# Shaping a nanobody interface against a bacterial toxin

The starting design is a 123-residue nanobody (VHH) that lies across helices and a neighbouring strand of its target, a toxin from the Rhizobium/Agrobacterium group. All structures and outcomes here come from computation, and none reflects a measured affinity.

Target sequence: MKSIGNTVSDVATYKLSPLARKDLEGIWCYSWERWSKDQADRYYSQIVAALHGLANGSREGKPLIGFKTGYLSLSCGSHFISYARRKNAVEVIRILHQRTNIGRHL

Starting design: EVQLVESGGGLVQPGGSLRLSCAASGFIFRLYTMGWFRQAPGQEREFVALIPPFSGRTDYSDSARGRFTISRDNAKNTVYLQMNSLKPEDTGVYFCAASPGSSARSVEDVNYWGQGTQVTVSS

Computed backbone of the complex, before any changes:
């Protein structure tokens, strides 16, 4: 195998923080309990596709106002994906329901 | 408690075949990218194959492509590695791997490891 220590063969990736992992698994479980396994799989796959889009640059979020510089947010379905762009990967911080945060501040 | 338990290793002659299995528990298997790594004595653990959830595209190392097939059975929480046309350089301990992220291609991507199963290809 040719060396891939340079950037030519790097596959764009995302990494889930421990909390983002729990968020995503919780979203799947909630969707399954409320609707169906098929709906849960489809919605989960939609979120994962958005994460791939962030990693490969085809999707881009907006600055996350009121938080640290460099944090971004992308809307996906009923959730916001909060993330930061690192040198070699997208770091996913949280995946939270859109109404949860707004409801407490309105 | 997360467990990944490999089986199916053994001694086989060059050109032979083996099928490895990895039974998983303690996490929601269907949501994880599953993979296989291998490690020869004195060498670093190297990627062999991965299979994403939800009909994602499998991927293989250059040495495995065309000879090995990774598959999964979500009903049994099990991932498999069918190894055909085995060569002496395939000898090593084969580890089952699980990653919640986009990749299981490097050691840093893997969240959970199995204990490994020995594969020896020798005449």
């Amino acid at each position: 195998m040719k060396s891939i220590g340079n950037t030519v063969s790097d596959v764009a990736t995302y990494k889930l923080s421990p909390l983002a992992r729990k968020d995503l698994e919780g979203i799947w479980c909630y969707s399954w309990e409320r609707w169906s396994k098929d709906q849960a799989d489809r919605y989960y796959s939609q979120i994962v596709a958005a994460l791939h889009g962030l990693a490969n640059g085809s999707r881009e979020g907006k600055p996350l106002i009121g938080f640290k510089t460099g944090y971004l947010s992308l809307s996906c379905g009923s959730h916001f994906i909060s993330y930061a762009r690192r040198k070699n990967a997208v770091e996913v911080i949280r995946i939270l329901h859109q109404r949860t945060n707004i409801g407490r501040h309105l | 408690e997360v467990q990944l338990v490999e089986s199916g290793g053994g001694l086989v002659q060059p050109g032979g075949s083996l099928r490895l299995s990895c039974a998983a528990s303690g996490f929601i298997f269907r949501l994880y990218t599953m993979g296989w790594f291998r490690q020869a004595p004195g060498q670093e653990r190297e990627f062999v194959a991965l299979i994403p959830p939800f009909s994602g595209r499998t991927d293989y190392s250059d040495s495995a492509r065309g000879r090995f097939t990774i598959s999964r059975d979500n009903a049994k929480n099990t991932v498999y590695l069918q190894m055909n046309s085995l060569k002496p350089e395939d000898t090593g301990v084969y580890f089952c791997a699980a990653s919640p992220g986009s990749s299981a291609r490097s050691v840093e991507d893997v969240n959970y490891w199995g204990q490994g199963t020995q594969v020896t290809v020798s005449s």

Numbering runs sequentially along each chain, without an antibody scheme. In the binder's CDR1, R30 rests against target W28 and K37 and forms a salt bridge with target D41. Binder L31 fits against target E25, W28 and Y44, and binder Y32 hydrogen-bonds to that same E25. From CDR2, F54 covers target D41 and Y44. In CDR3, P100 meets target R21, S102 hydrogen-bonds to the backbone of target Y14, and D109 pairs with target K15.

Each round applies binder substitutions to the current lead, the best design so far.

## CDR1, CDR2 and the target helices

In round 1, L31V+G101A makes predicted binding weaker. Binder L31 reaches target E25, W28 and Y44, while binder G101 only grazes target Y14. Valine shortens the first side chain, and alanine restricts a flexible backbone position. Either could matter, but the variant cannot be placed reliably, and the starting design remains the current lead.

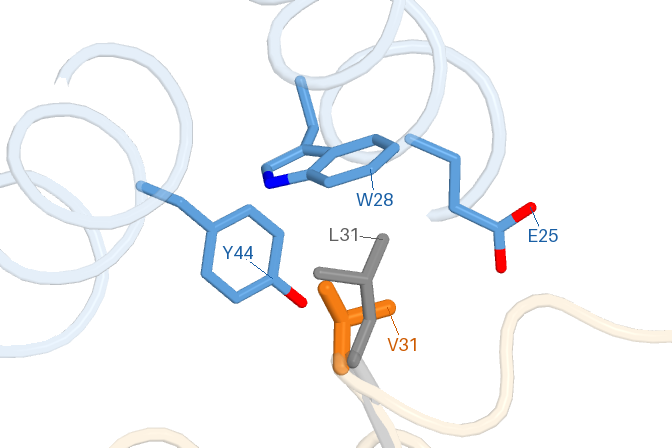
L31V is laid onto the earlier pose beside target E25, W28 and Y44, with the old side chain gray, the new one orange and target residues blue. These views use one predicted model apiece and draw its polar contacts as dashes; some don't hold up in repeat predictions, and the text doesn't count them.

In round 2, the predicted outcome of F54I for engagement of the target is essentially no change. Isoleucine lies against target D41 and Y44 as phenylalanine does, suggesting that this contact does not need an aromatic ring. Elsewhere, binder P53 meets target Y44 and binder S102 gains a backbone hydrogen bond to target Y14, but binder Y32 loses its bond to target E25. The substitution is not adopted in this round.

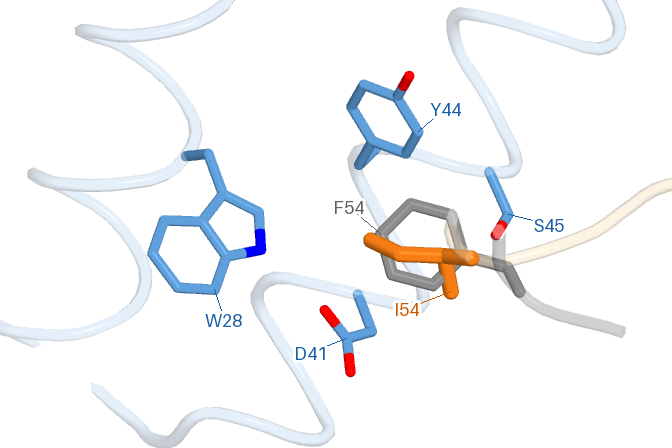
F54I is shown with target W28, D41, Y44 and S45.

In round 3, the effect of L31Q+F54H on modelled binding, judged against the current lead, is a large reduction. Both original side chains are hydrophobic and contact target Y44, and both replacements are more polar. Burying polar groups there may be costly, although the variant yields no dependable pose in which to check this. The pair is dropped.

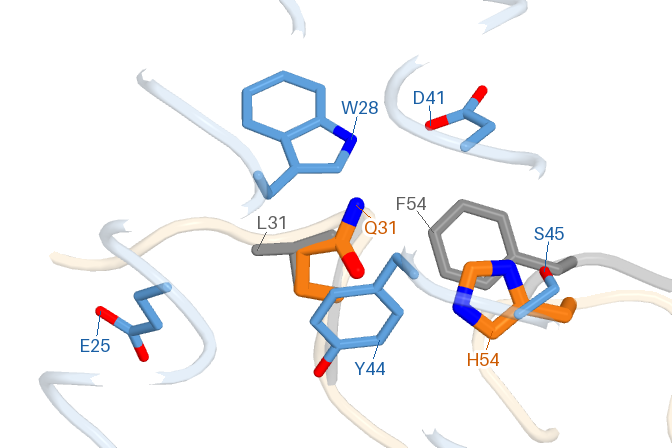
L31Q+F54H is laid onto the earlier pose among target E25, W28, D41, Y44 and S45.

In round 4, Y32R leaves predicted binding about the same. The hydrogen bond to target E25 disappears, and the new arginine sits near the like charge of target R21. Binder S102 gains a backbone hydrogen bond to target Y14, which may offset those apparent costs. The current lead keeps its tyrosine.

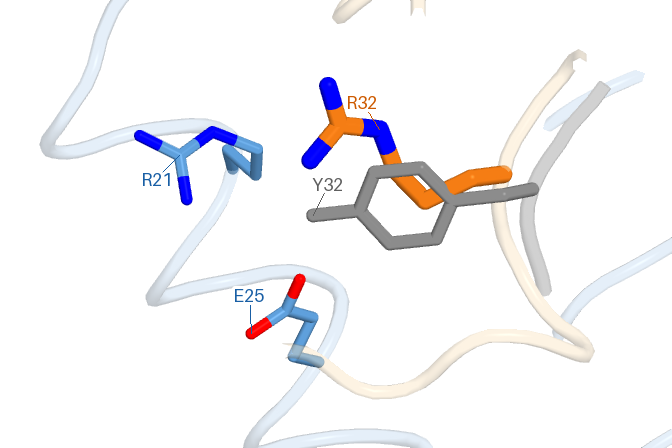
Y32R is shown with target R21 and E25.

## CDR3 and the CDR1 contacts around target W28

In round 5, the computed outcome of I28M+G101W+E108L+N111E is a loss of binding. All four original residues make only glancing contact, and the variant has no trustworthy placement. Tryptophan in place of glycine could crowd the strand around target Y14, but the four effects cannot be separated. The set is discarded.

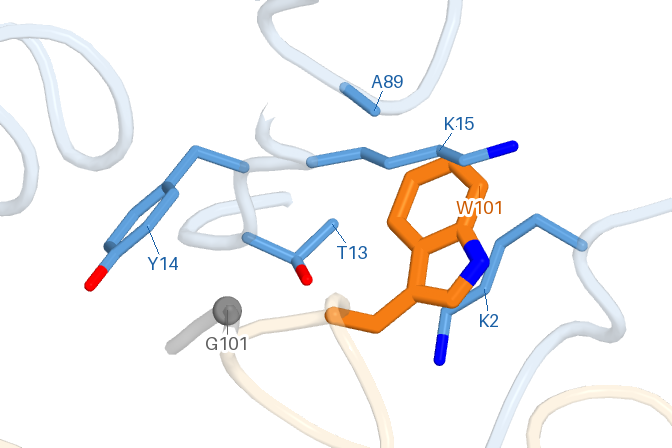
G101W is shown with target K2, T13, Y14, K15 and A89.

In round 6, the effect of I28M+P100L on predicted binding is an improvement. Methionine settles against target W28 and C29, which isoleucine only brushes. Leucine keeps proline's contact with target R21 and extends to target E25, while the backbone of binder G101 gains a hydrogen bond to target Y14. Replacing proline may both add surface and free the loop, though this round alone cannot assign credit. The variant becomes the current lead.

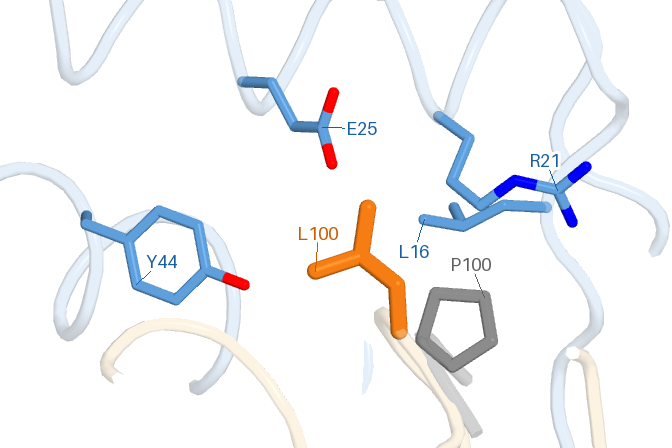
P100L is shown with target L16, R21, E25 and Y44.

In round 7, M28I makes modelled binding stronger. The restored isoleucine rests on target E25 and W28, where methionine reaches target W28 and C29, and binder S102 hydrogen-bonds to the backbone of target Y14 again. This new current lead differs from the start only by P100L, so the reversal identifies leucine as the useful half of the previous pair.

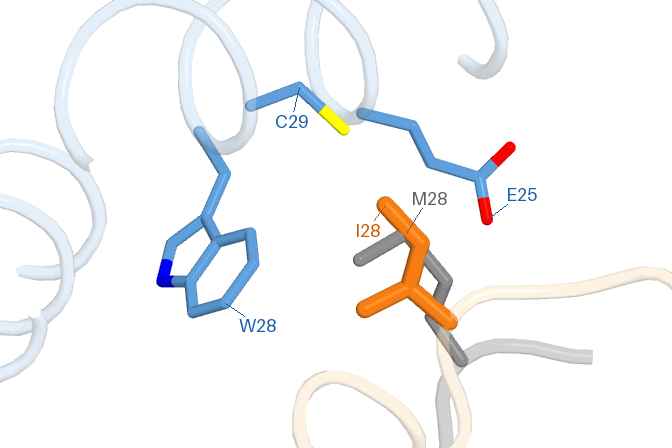
M28I is shown with target E25, W28 and C29.

In round 8, the predicted outcome of I28S for engagement of the target is a large loss. Serine is small and polar, and probably cannot replace the nonpolar surface that isoleucine presents to target E25 and W28. No reliable pose emerges, and isoleucine stays.

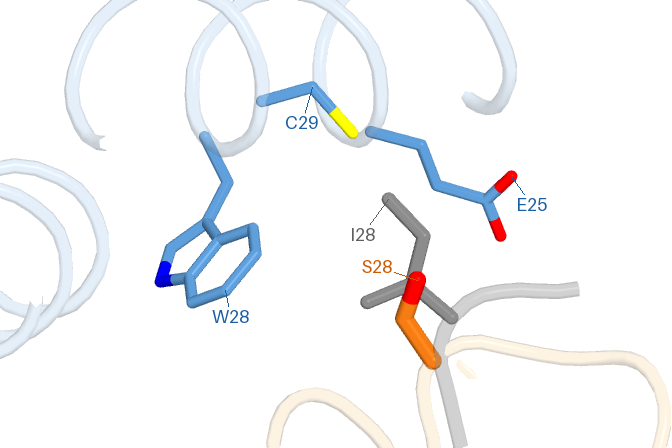
I28S is shown with target E25, W28 and C29.

In round 9, the effect of R30Y on computed binding is an improvement. Arginine forms a salt bridge with target D41 but also brings a positive charge close to target K37. Tyrosine hydrogen-bonds to both and keeps the contact with target W28. A neutral hydroxyl can donate and accept hydrogen bonds, which plausibly suits these opposite charges. Although binder S102 loses its bond to the backbone of target Y14, R30Y is carried forward.

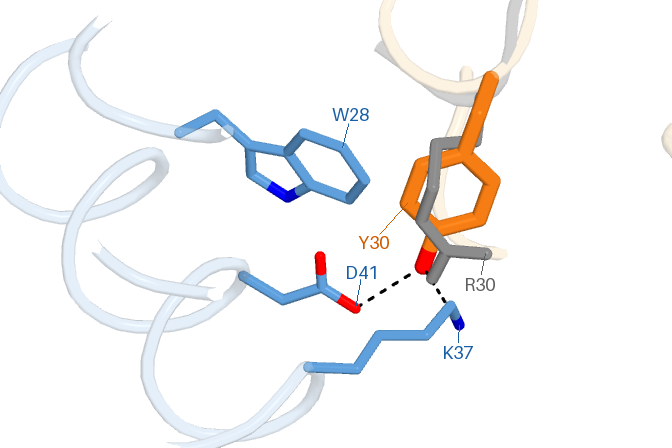
R30Y is shown with target W28, K37 and D41.

## The target strand and the surface around target R21

In round 10, F54I+S103G+R105K+S106L makes predicted binding stronger. Binder I54 keeps the contact with target Y44 but gives up target D41. Binder G103 and L106 now skim the strand near target T13, while position 105 still makes no lasting contact.

Binder S102 now lies against target Y14 and hydrogen-bonds to its backbone, including a backbone-to-backbone bond. In exchange, binder G101 loses its bond to target Y14 and binder L100 loses a contact with target Y44. Since F54I alone is neutral in round 2, the CDR3 changes are the likelier source of the gain, perhaps by letting the loop fit the strand. All four substitutions enter the current lead.

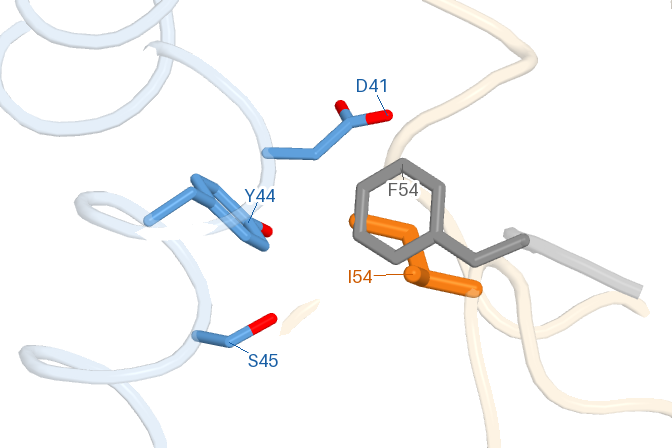
F54I is shown with target D41, Y44 and S45.

In round 11, the modelled outcome of N111E is a loss of binding. Asparagine rests against target R21, and glutamate keeps that contact while adding a salt bridge. Binder L100 gains target L16, but binder I28 loses target W28. An exposed salt bridge often yields little because both charges are already well hydrated, so it may not repay the lost packing. Asparagine stays.

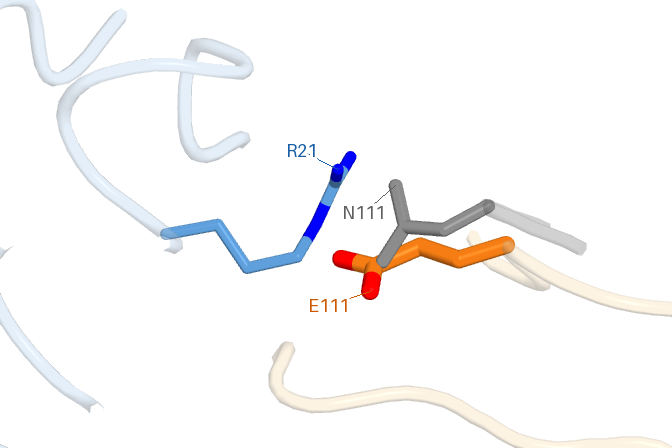
N111E is shown with target R21.

In round 12, the effect of Y112R on predicted binding is a reduction. Tyrosine only brushes target R21, whereas arginine puts a like charge beside it. Repulsion is a plausible cause, and packing is also lost between binder L100 and target L24 and between binder D109 and target K15. The current lead is unchanged.

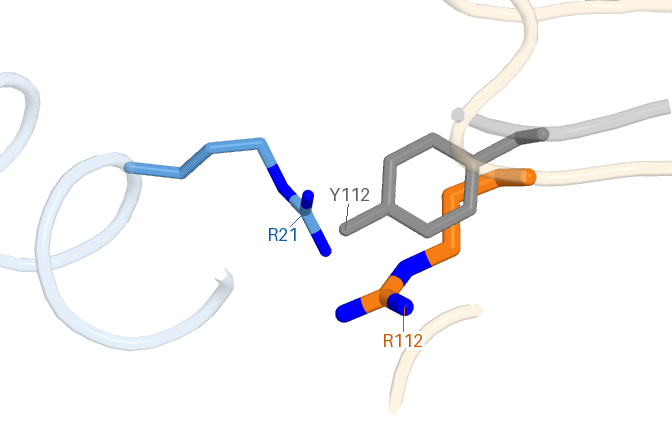
Y112R is shown with target R21.

## CDR1 and CDR3 across the site

In round 13, Y30R+L100D+S102G+L106R makes computed binding much weaker. Binder R30 trades tyrosine's hydrogen bonds for a salt bridge to target D41 and a like-charge encounter with target K37. Binder D100 pairs with target R21 but leaves target L24. Binder G102 keeps backbone bonding to the strand without serine's packing, and binder R106 approaches the positive target K15. Several of these changes may contribute, and none is kept.

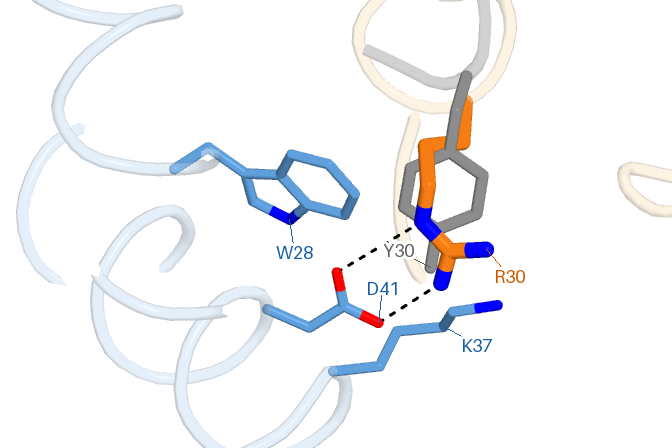
Y30R is shown with target W28, K37 and D41.

In round 14, the predicted outcome of G103S+N111D for engagement of the target is a large loss. Aspartate adds a salt bridge to target R21, but the new serine loses glycine's light touch on the strand. Binder S102 also loses its packing and hydrogen bonds with target Y14, although other CDR3 backbone bonds appear. This fits the idea that glycine helps position its neighbour, without isolating that effect. The pair is rejected.

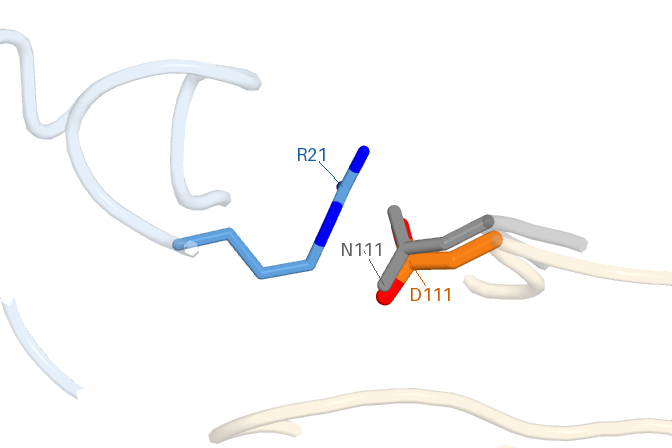
N111D is shown with target R21.

In round 15, the effect of Y30W+S102N+G103L+N111Q on modelled binding is a large reduction. Every replacement is bulkier, at positions that face target K37 and D41, the strand, and target R21. Crowding is possible, but the pose is too uncertain for contacts to explain the result. The current lead stands.

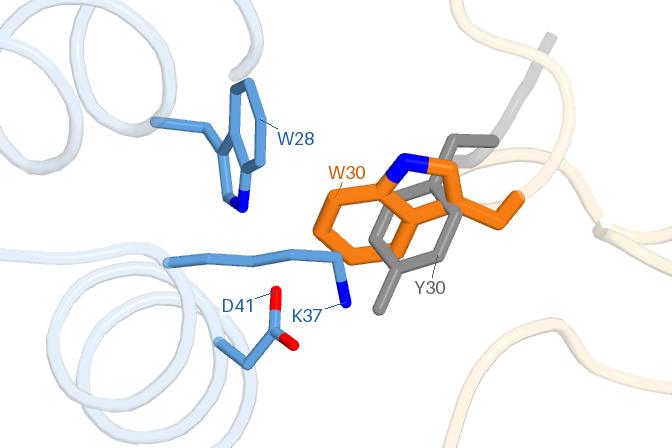
Y30W is shown with target W28, K37 and D41.

In round 16, Y30F makes predicted binding much weaker. Phenylalanine still meets target W28, but the packing and hydrogen bonds with target K37 and D41 vanish. Binder I28 and D109 also lose packing contacts. Because only a hydroxyl is removed, this is good evidence that the group helps anchor the modelled interface. Tyrosine stays.

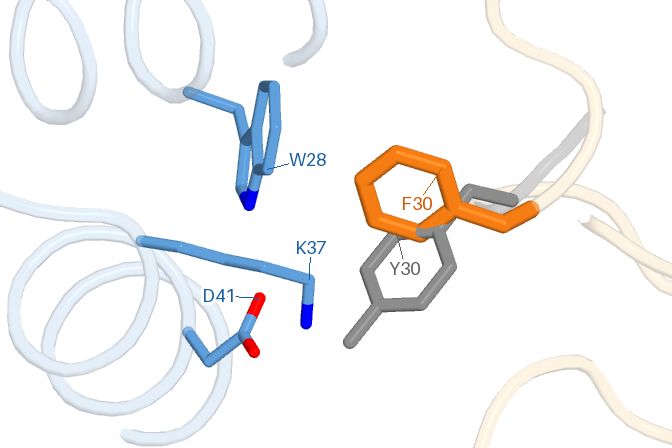
Y30F is shown with target W28, K37 and D41.

In round 17, the computed outcome of N111V is a loss of binding. Valine contacts target R21 as asparagine does, so the local contacts offer no clear explanation. Further away, binder I28 loses target W28, and binder L100 exchanges target L24 for L16. Asparagine may help the loops sit together on the target, and it is retained.

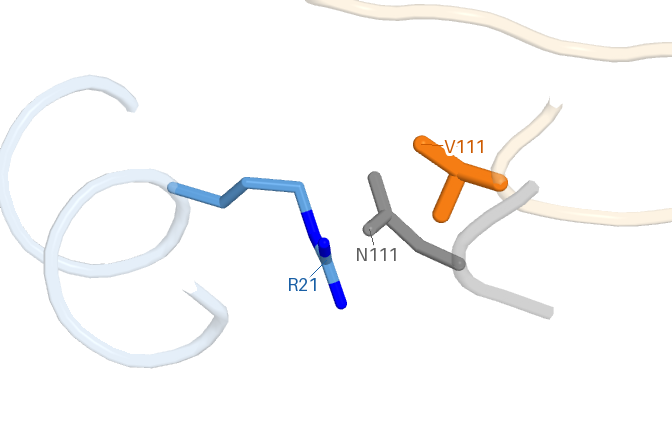
N111V is shown with target R21.

In round 18, the effect of L100D on predicted binding, judged against the current lead, is a reduction. Aspartate gains a salt bridge with target R21 and touches target L16, but gives up leucine's contact with target L24. Binder I28 and N111 also lose their packing on target W28 and R21, respectively. Nonpolar contact appears more useful here than charge pairing, and leucine stays.

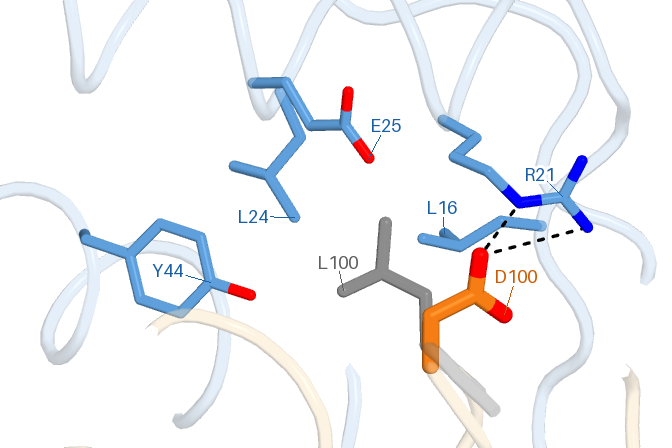
L100D is shown with target L16, R21, L24, E25 and Y44.

In round 19, Y30Q+N111Y makes modelled binding much weaker. Glutamine keeps only the contact with target W28, losing target K37 and D41. The new tyrosine lies against target L16 and R21 and hydrogen-bonds to the backbone of the former, but the pose shifts and binder L100 leaves target L24. The loss at position 30 resembles that of Y30F, though either substitution could contribute. Neither is kept.

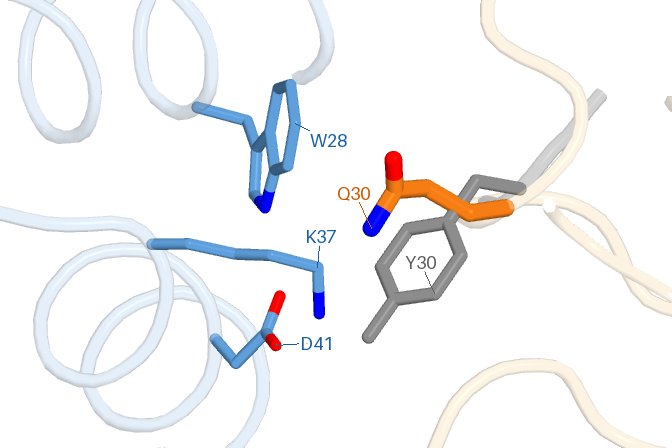
Y30Q is shown with target W28, K37 and D41.

## The whole interface

The best design is the one from round 10, which carries R30Y+F54I+P100L+S103G+R105K+S106L relative to the start. It is predicted to bind far better than the starting design, and its interface is modelled with confidence.

Final design: EVQLVESGGGLVQPGGSLRLSCAASGFIFYLYTMGWFRQAPGQEREFVALIPPISGRTDYSDSARGRFTISRDNAKNTVYLQMNSLKPEDTGVYFCAASLGSGAKLVEDVNYWGQGTQVTVSS

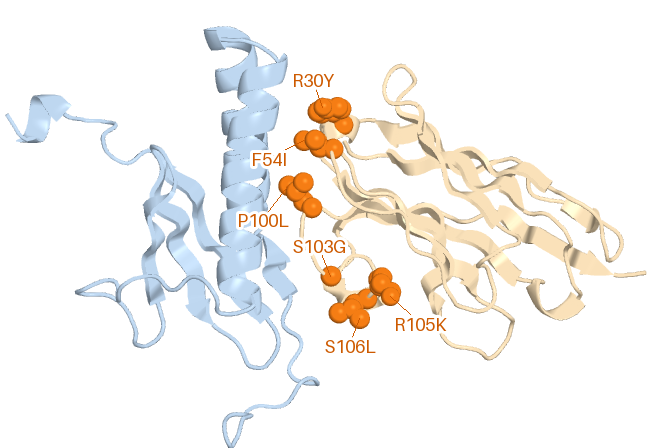
The final complex is shown with the target pale blue, the binder pale orange and the side chains that differ from the start as orange spheres.

On the target's helices, the predictions favor tyrosine at binder position 30, with its ring against target W28 and its hydroxyl serving target K37 and D41. Around it they favor nonpolar side chains: isoleucine at 28, leucine at 31 (changed only in combinations), and isoleucine or phenylalanine at 54 against target Y44. Binder Y32 bonds to target E25 but appears more tolerant of change.

In CDR3, the predictions favor leucine at 100 against target R21 and L24, and asparagine at 111 beside target R21. They also favor a loop that lets binder S102 bond to the backbone of target Y14, possibly helped by glycine at 103. Binder D109 keeps its salt bridge with target K15, though no substitution tests it.

The predictions disfavor serine at binder position 28, loss of the hydroxyl at 30, and arginine at 112. They also disfavor acidic residues at 100 or 111, where a new salt bridge with target R21 repeatedly comes with lost contacts elsewhere and weaker predicted binding.